Q: What is the target, and where does the binder sit?

A: It is HisH, a subunit of imidazole glycerol phosphate synthase from Shouchella clausii. The binder, a nanobody, covers a patch of loops bordered by helices and a strand. All structures and outcomes here come from computation, not from experiment.

Q: Here are the sequences, each numbered sequentially rather than by an antibody scheme.

Target: MIGIIDYGMGNLHSVSKALERLAIPYFISSDGEELAKAKALILPGVGAFPDAMNILTQTNVQPFLDNWVAENKPLLGICLGMQLLFESSNEHQPTAGLGYLPGRVERFSGTTAEGHAYKVPHMGWNKLEFHRPTPLTEGVPDGYVYFVHSYVVRTETDIVVASSDYYQSVPAIVQKGQVYGMQFHPEKSSTVGMALLKRFGQLVEGN

Starting nanobody: DVQLQASGGGSVQAGGSLRLSCVASQNISGIVLAGWYRQVPGSQRERVALIRAGGTIYAGSVEGRFTISRDNAKNSIYLQMNNLKPEDSAVYYCRALLTGDYWGQGTQVTVSS

Computed backbone of the complex, before any changes:
Amino acid sequence: MIGIIDYGMGNLHSVSKALERLAIPYFISSDGEELAKAKALILPGVGAFPDAMNILTQTNVQPFLDNWVAENKPLLGICLGMQLLFESSNEHQPTAGLGYLPGRVERFSGTTAEGHAYKVPHMGWNKLEFHRPTPLTEGVPDGYVYFVHSYVVRTETDIVVASSDYYQSVPAIVQKGQVYGMQFHPEKSSTVGMALLKRFGQLVEGN
Amino acid sequence: DVQLQASGGGSVQAGGSLRLSCVASQNISGIVLAGWYRQVPGSQRERVALIRAGGTIYAGSVEGRFTISRDNAKNSIYLQMNNLKPEDSAVYYCRALLTGDYWGQGTQVTVSS
Repeated sequence: MIGIIDYGMGNLHSVSKALERLAIPYFISSDGEELAKAKALILPGVGAFPDAMNILTQTNVQPFLDNWVAENKPLLGICLGMQLLFESSNEHQPTAGLGYLPGRVERFSGTTAEGHAYKVPHMGWNKLEFHRPTPLTEGVPDGYVYFVHSYVVRTETDIVVASSDYYQSVPAIVQKGQVYGMQFHPEKSSTVGMALLKRFGQLVEGN
Repeated sequence: DVQLQASGGGSVQAGGSLRLSCVASQNISGIVLAGWYRQVPGSQRERVALIRAGGTIYAGSVEGRFTISRDNAKNSIYLQMNNLKPEDSAVYYCRALLTGDYWGQGTQVTVSS
């Protein structure tokens, strides 16, 4: 059974509906004792990085997650939730993240190396480019996923499972051990997104 | 603008200990995140230890042997390294996230077998 972390910032309804469509058992909770019973956790998120981190630290979700990750249990961050897995963000103000993945989060510059402006946020459908085979992406078709974000991760290439191009390389799927991240919204990404969520559910059952 | 001065590196035999220090040019009581990283020439910088709200995080290869701490009164961040192994040899860099993201100049640690 997958636990969806409810800390007051996230598109819980859309994620829940996607899991229901896939017939993946899930529950939603803000309580660490209830969440500890899950086989895997989803950390969703929309909104500002500092707001999310303030909530996670003030509600003691962060200490619970620190233990969860230390026990090598599966954790998937979606959109803002992926970004929170990293060490820091400069969104609004310098803010420490959960620190489970190496790297930091910075705003798209809005300007190419040649000096041409481009739109921020990165919004719309964009193609995934898979870089290495992992169990999470096994059997997942090539295709497009839906992005909506103004901040982008800068991280080590060895944890980037898939990327997209938006005037720079955009880490789209990351994994280190049992910590997973998806910058796009798999719950809104049609065939490819549903295949990825289905694959995550299968990995959880195989444990 | 914050300056970080790393020190305390040196040569030590395997099994030995070293304590790295990182002194900031400004008050660090408002520090958001502090860390130690290491790099072997030709490799990417590896995160060794972090302090942030909620506690500390260590790389698996150093857990139980290294301890990160800070002393606000001395504007200092420390890394206590015990039971050192040859694979711990690297340049160690401190990091502080305050009003910006600041890095020290590095201090060499060499562990001989």

How do they meet?

A: The nanobody's Arg47 and Arg95 form salt bridges with the target's Glu87, and its Arg52 forms one with Asp66. Its Val32, Leu33, Leu50, Ile57 and Leu97 pack against the target's loops. Each trial mutates the working design, the best nanobody so far, and is compared with it.

Q: What does R52G, in CDR2, do?

A: It brings a large predicted loss and is dropped. Arg52 pairs with the target's Asp66, lies against Ala96 and hydrogen-bonds to the Leu98 backbone. Glycine has no side chain for these jobs, and no reliable binding arrangement emerges.

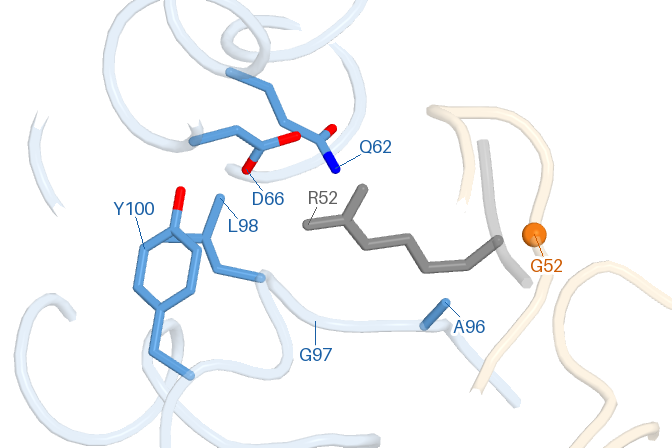
R52G overlaid on the earlier pose, with the old side chain gray, the new residue orange and target residues, including Asp66, Ala96 and Leu98, blue. These views use one predicted model apiece and draw its polar contacts as dashes; some don't hold up in repeat predictions, and the text doesn't count them.

Q: What about L33F in CDR1 together with A53P in CDR2?

A: The pair comes out ahead in the prediction and enters the working design. Leu33 touches the target's Glu87 and Ala96, whereas Phe33 touches Glu87 and Ser88. Pro53 keeps alanine's backbone hydrogen bond to the target's Gln62 and may stiffen the loop. The nanobody's Val32 gains contact with Pro94, while its Leu50 leaves Glu87 and its Arg95 loses a hydrogen bond to Ser88. Neither mutation can be credited alone.

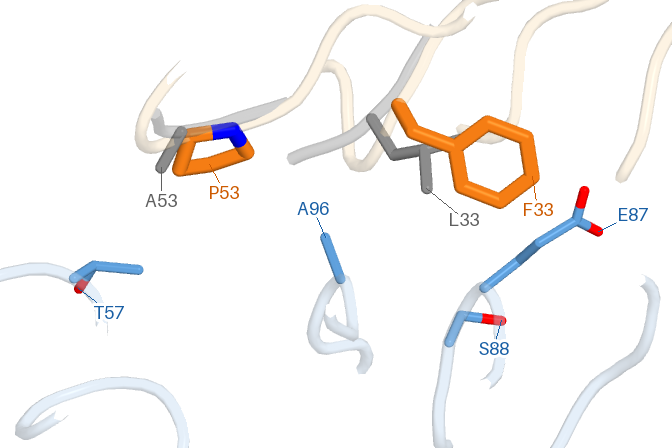
L33F and A53P with the target's Thr57, Glu87, Ser88 and Ala96.

Q: And F33V?

A: The prediction is essentially level, so Phe33 stays. Valine trades the target's Glu87 and Ser88 for Ala96. Elsewhere, the nanobody's Gln44 gains hydrogen bonds to Thr157, while its Val32, Arg52 and Ile57 lose some packing. An aromatic ring seems dispensable here.

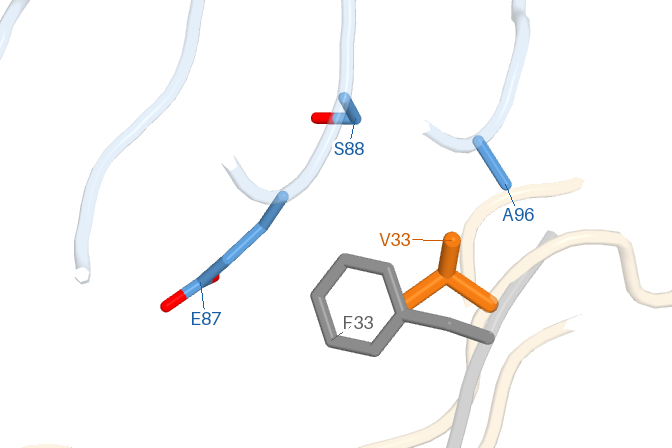
F33V beside the target's Glu87, Ser88 and Ala96.

Q: How does R52Y fare alongside D101G, in CDR3?

A: Together they fall far behind in the prediction and are discarded. Tyrosine cannot supply Arg52's salt bridge to the target's Asp66, and glycine removes Asp101's bridge to the target's Arg104. The binding arrangement becomes uncertain, and either change could be responsible.

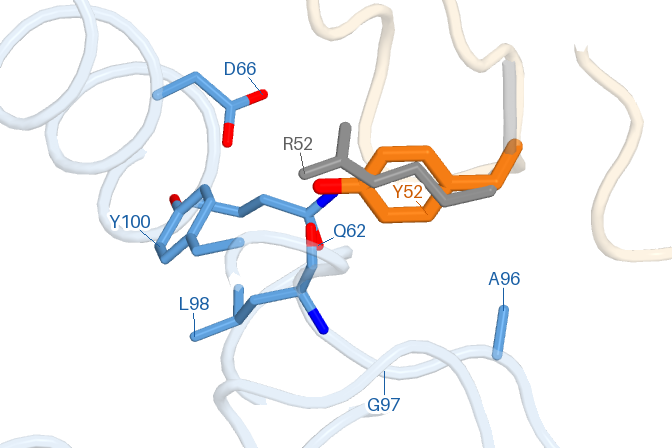
R52Y overlaid on the earlier pose, near the target's Asp66, Ala96 and Leu98.

Q: What happens with G54Q, in CDR2?

A: The predicted loss is large, so glycine stays. Gly54 only grazes the target's Gln62 and Asp66, yet with glutamine the nanobody has no dependable placement. The loop may lack room for a side chain.

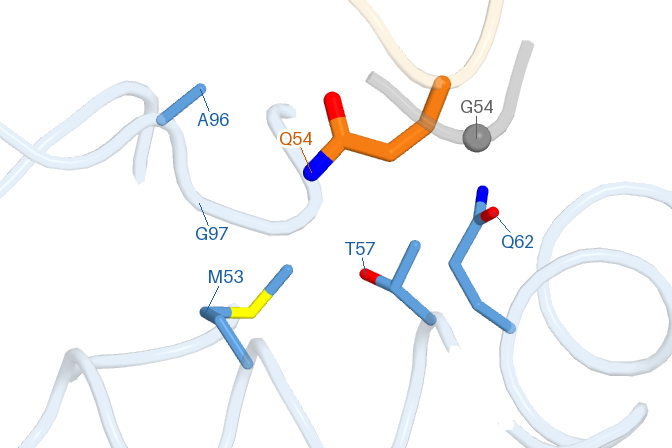
G54Q near the target's Thr57, Gln62 and Ala96.

Q: And I57T, further along CDR2?

A: It comes out behind in the prediction and is not kept. Ile57 rests against the target's Asp66, Gly99 and Tyr100, while threonine just brushes Leu98, Gly99 and Tyr100. The smaller, more polar side chain probably covers this surface less well, despite a new contact between the nanobody's Glu63 and the target's Ala70.

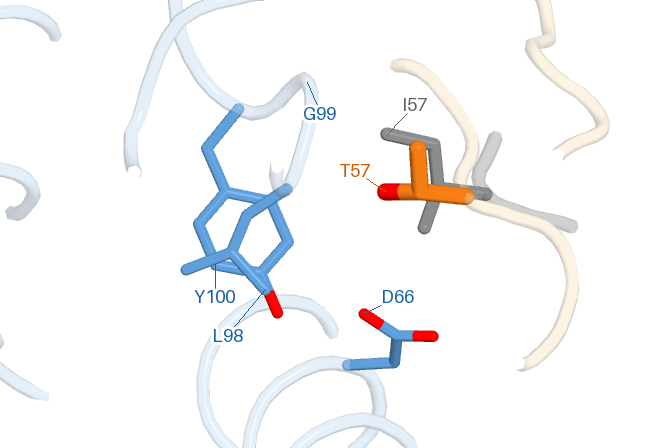
I57T with the target's Asp66, Leu98, Gly99 and Tyr100.

Q: What does G54E give?

A: A large predicted loss, leaving the working design unchanged. Glycine's light touch on the target's Gln62 and Asp66 gives way to an uncertain complex. Repulsion from Asp66 might contribute, but neutral glutamine also fares badly, so charge is unlikely to be the whole reason.

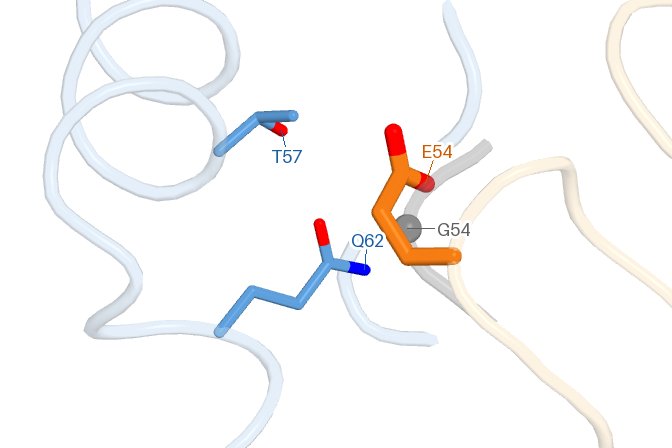
G54E near the target's Thr57 and Gln62.

Q: How about I57K?

A: Lysine lands far behind in the prediction and is set aside. It might in principle pair with the target's Asp66, but no convincing arrangement appears. A flexible, charged chain is probably a poor substitute for isoleucine against Gly99 and Tyr100.

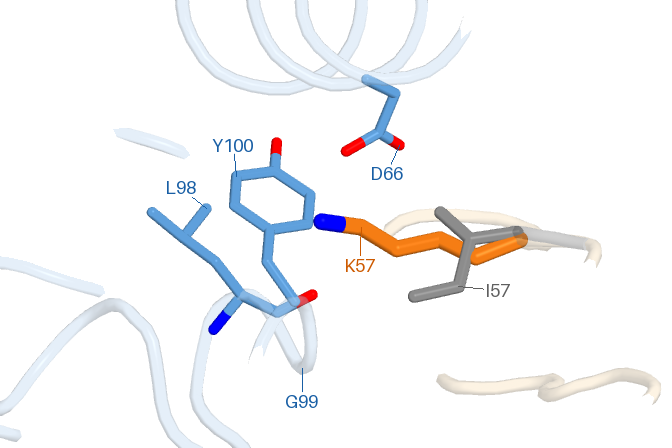
I57K overlaid on the earlier pose, by the target's Asp66, Gly99 and Tyr100.

Q: And R52L?

A: This is a large predicted loss, and Arg52 remains. Leucine offers nonpolar bulk but cannot pair with the target's Asp66 or hydrogen-bond to Leu98, and the fit is unresolved. Every replacement tried lacks arginine's charged, hydrogen-bonding tip, which suggests that the tip matters.

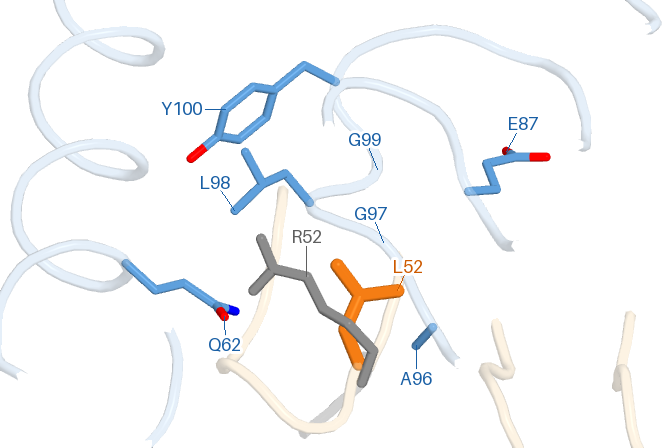
R52L overlaid on the earlier pose, near the target's Ala96, Leu98 and Tyr100.

Q: What comes of G54S?

A: It finishes far behind in the prediction and is dropped. Even small serine leaves no trustworthy arrangement where glycine skims the target's Gln62 and Asp66. This position may need a backbone bend, or a closeness of approach, that only glycine allows.

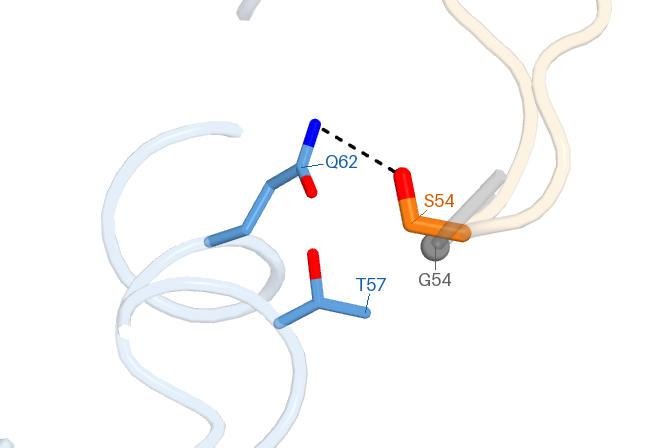
G54S near the target's Thr57 and Gln62.

Q: What does I31L, in CDR1, do?

A: It yields a predicted gain and joins the working design. Neither residue touches the target consistently, so contacts do not explain this. Leucine might subtly reshape the loop carrying the nanobody's Val32 and Phe33.

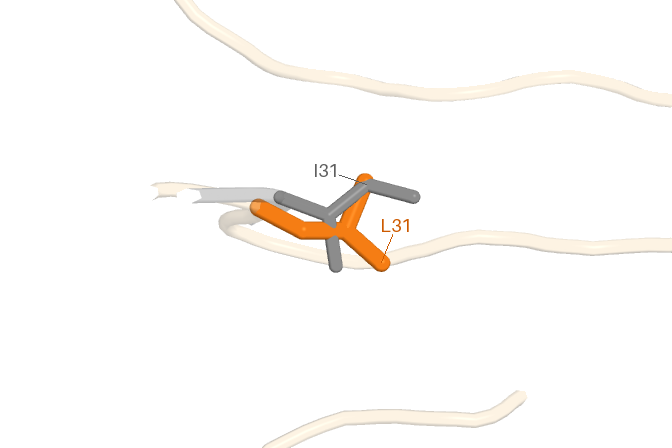
I31L, with no target residue close enough to draw.

Q: And T56A, in CDR2?

A: Alanine comes out ahead in the prediction and is carried forward. Thr56 grazes the target's Asp66, while Ala56 makes no lasting contact. The nanobody also loses Ile57's packing on Gly99 and Asp101's salt bridge to Arg104, so the contacts leave the gain unexplained.

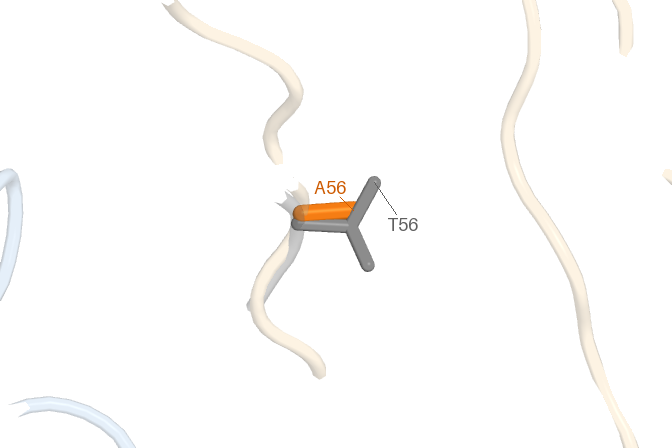
T56A, with no target residue near enough to show.

Q: How does I57Y turn out?

A: The result is a large predicted loss, so Ile57 stays. Tyrosine keeps isoleucine's contacts with the target's Asp66 and Tyr100 and adds Val69, while the nanobody's Arg47 gains a hydrogen bond to the Tyr100 backbone. These additions do not account for the loss. Considering threonine and lysine too, the spot seems to suit a medium-sized nonpolar side chain.

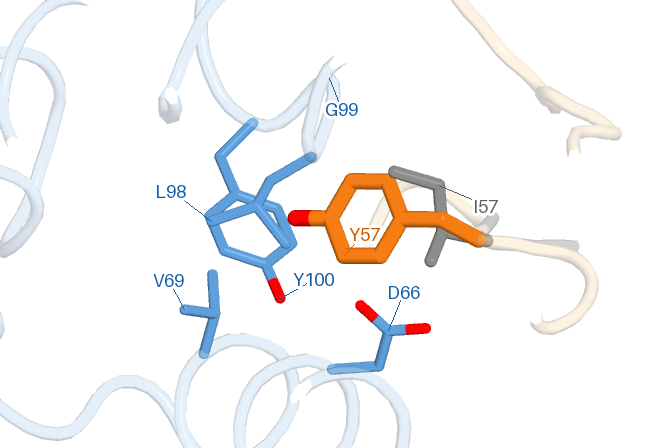
I57Y with the target's Asp66, Val69 and Tyr100.

Q: What about R95L, in CDR3?

A: It falls behind in the prediction and is not adopted. Arg95 forms a salt bridge with the target's Glu87 but sits near the like-charged Arg104, which leucine only brushes. The nanobody's Phe33 now reaches Arg104, and the Ile57 and Asp101 contacts lost with T56A return. The Glu87 bridge apparently outweighs both these gains and any relief from repulsion.

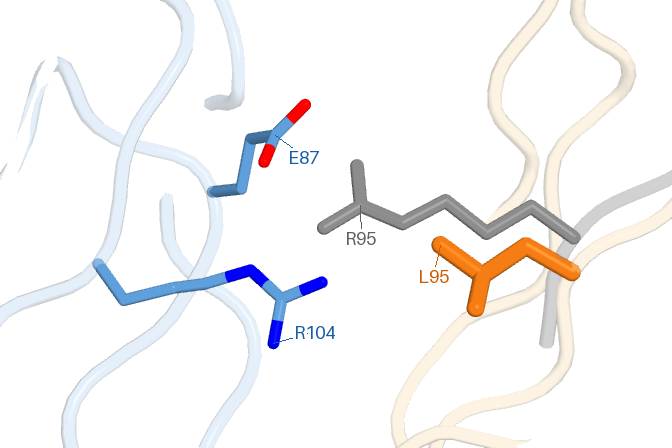
R95L with the target's Glu87 and Arg104.

Q: And F33R?

A: The predicted loss is large, and Phe33 is retained. Phenylalanine packs against the target's Glu87 and Ser88, whereas arginine gives no reliable complex. With the nanobody's Arg47 and Arg95 already at Glu87, another positive charge may crowd a spot that accepts nonpolar leucine, phenylalanine and valine.

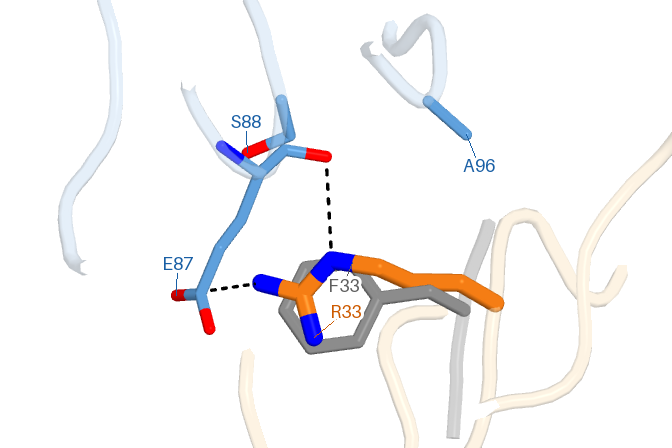
F33R beside the target's Glu87, Ser88 and Ala96.

Q: Which design is best overall?

A: The one carrying I31L, L33F, A53P and T56A. It comes out far ahead of the start in the prediction, with a confidently modelled interface.

Final nanobody: DVQLQASGGGSVQAGGSLRLSCVASQNISGLVFAGWYRQVPGSQRERVALIRPGGAIYAGSVEGRFTISRDNAKNSIYLQMNNLKPEDSAVYYCRALLTGDYWGQGTQVTVSS

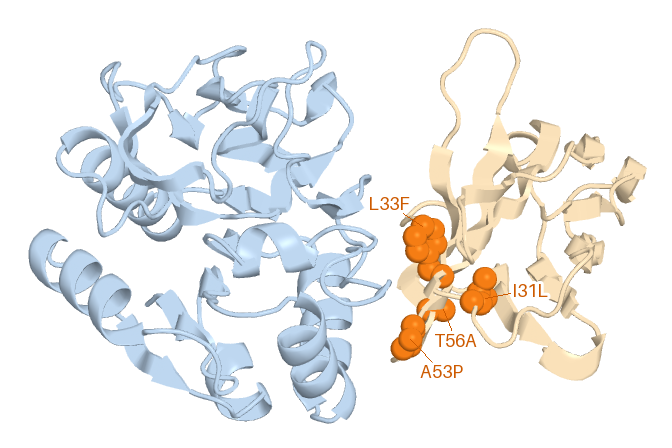
The final complex, target pale blue and nanobody pale orange, with side chains that differ from the start as orange spheres.

Q: What does this target want from a binder?

A: The predictions favor arginines facing its acidic residues: the nanobody's Arg52 at Asp66, and Arg95 at Glu87 alongside Arg47, which is never varied. Around these, they favor nonpolar packing, with phenylalanine or valine at binder position 33 and Ile57 against the target's Tyr100. Val32, also untested, covers the target's Pro94, Thr95 and Ala96. They favor keeping Gly54, and support Leu31, Ala56 and, as tested with Phe33, Pro53. They argue against removing Arg52 or Arg95, adding a side chain at 54, placing a polar or bulky residue at 57, or putting positive charge at 33 or 57 simply because an acidic target residue is nearby.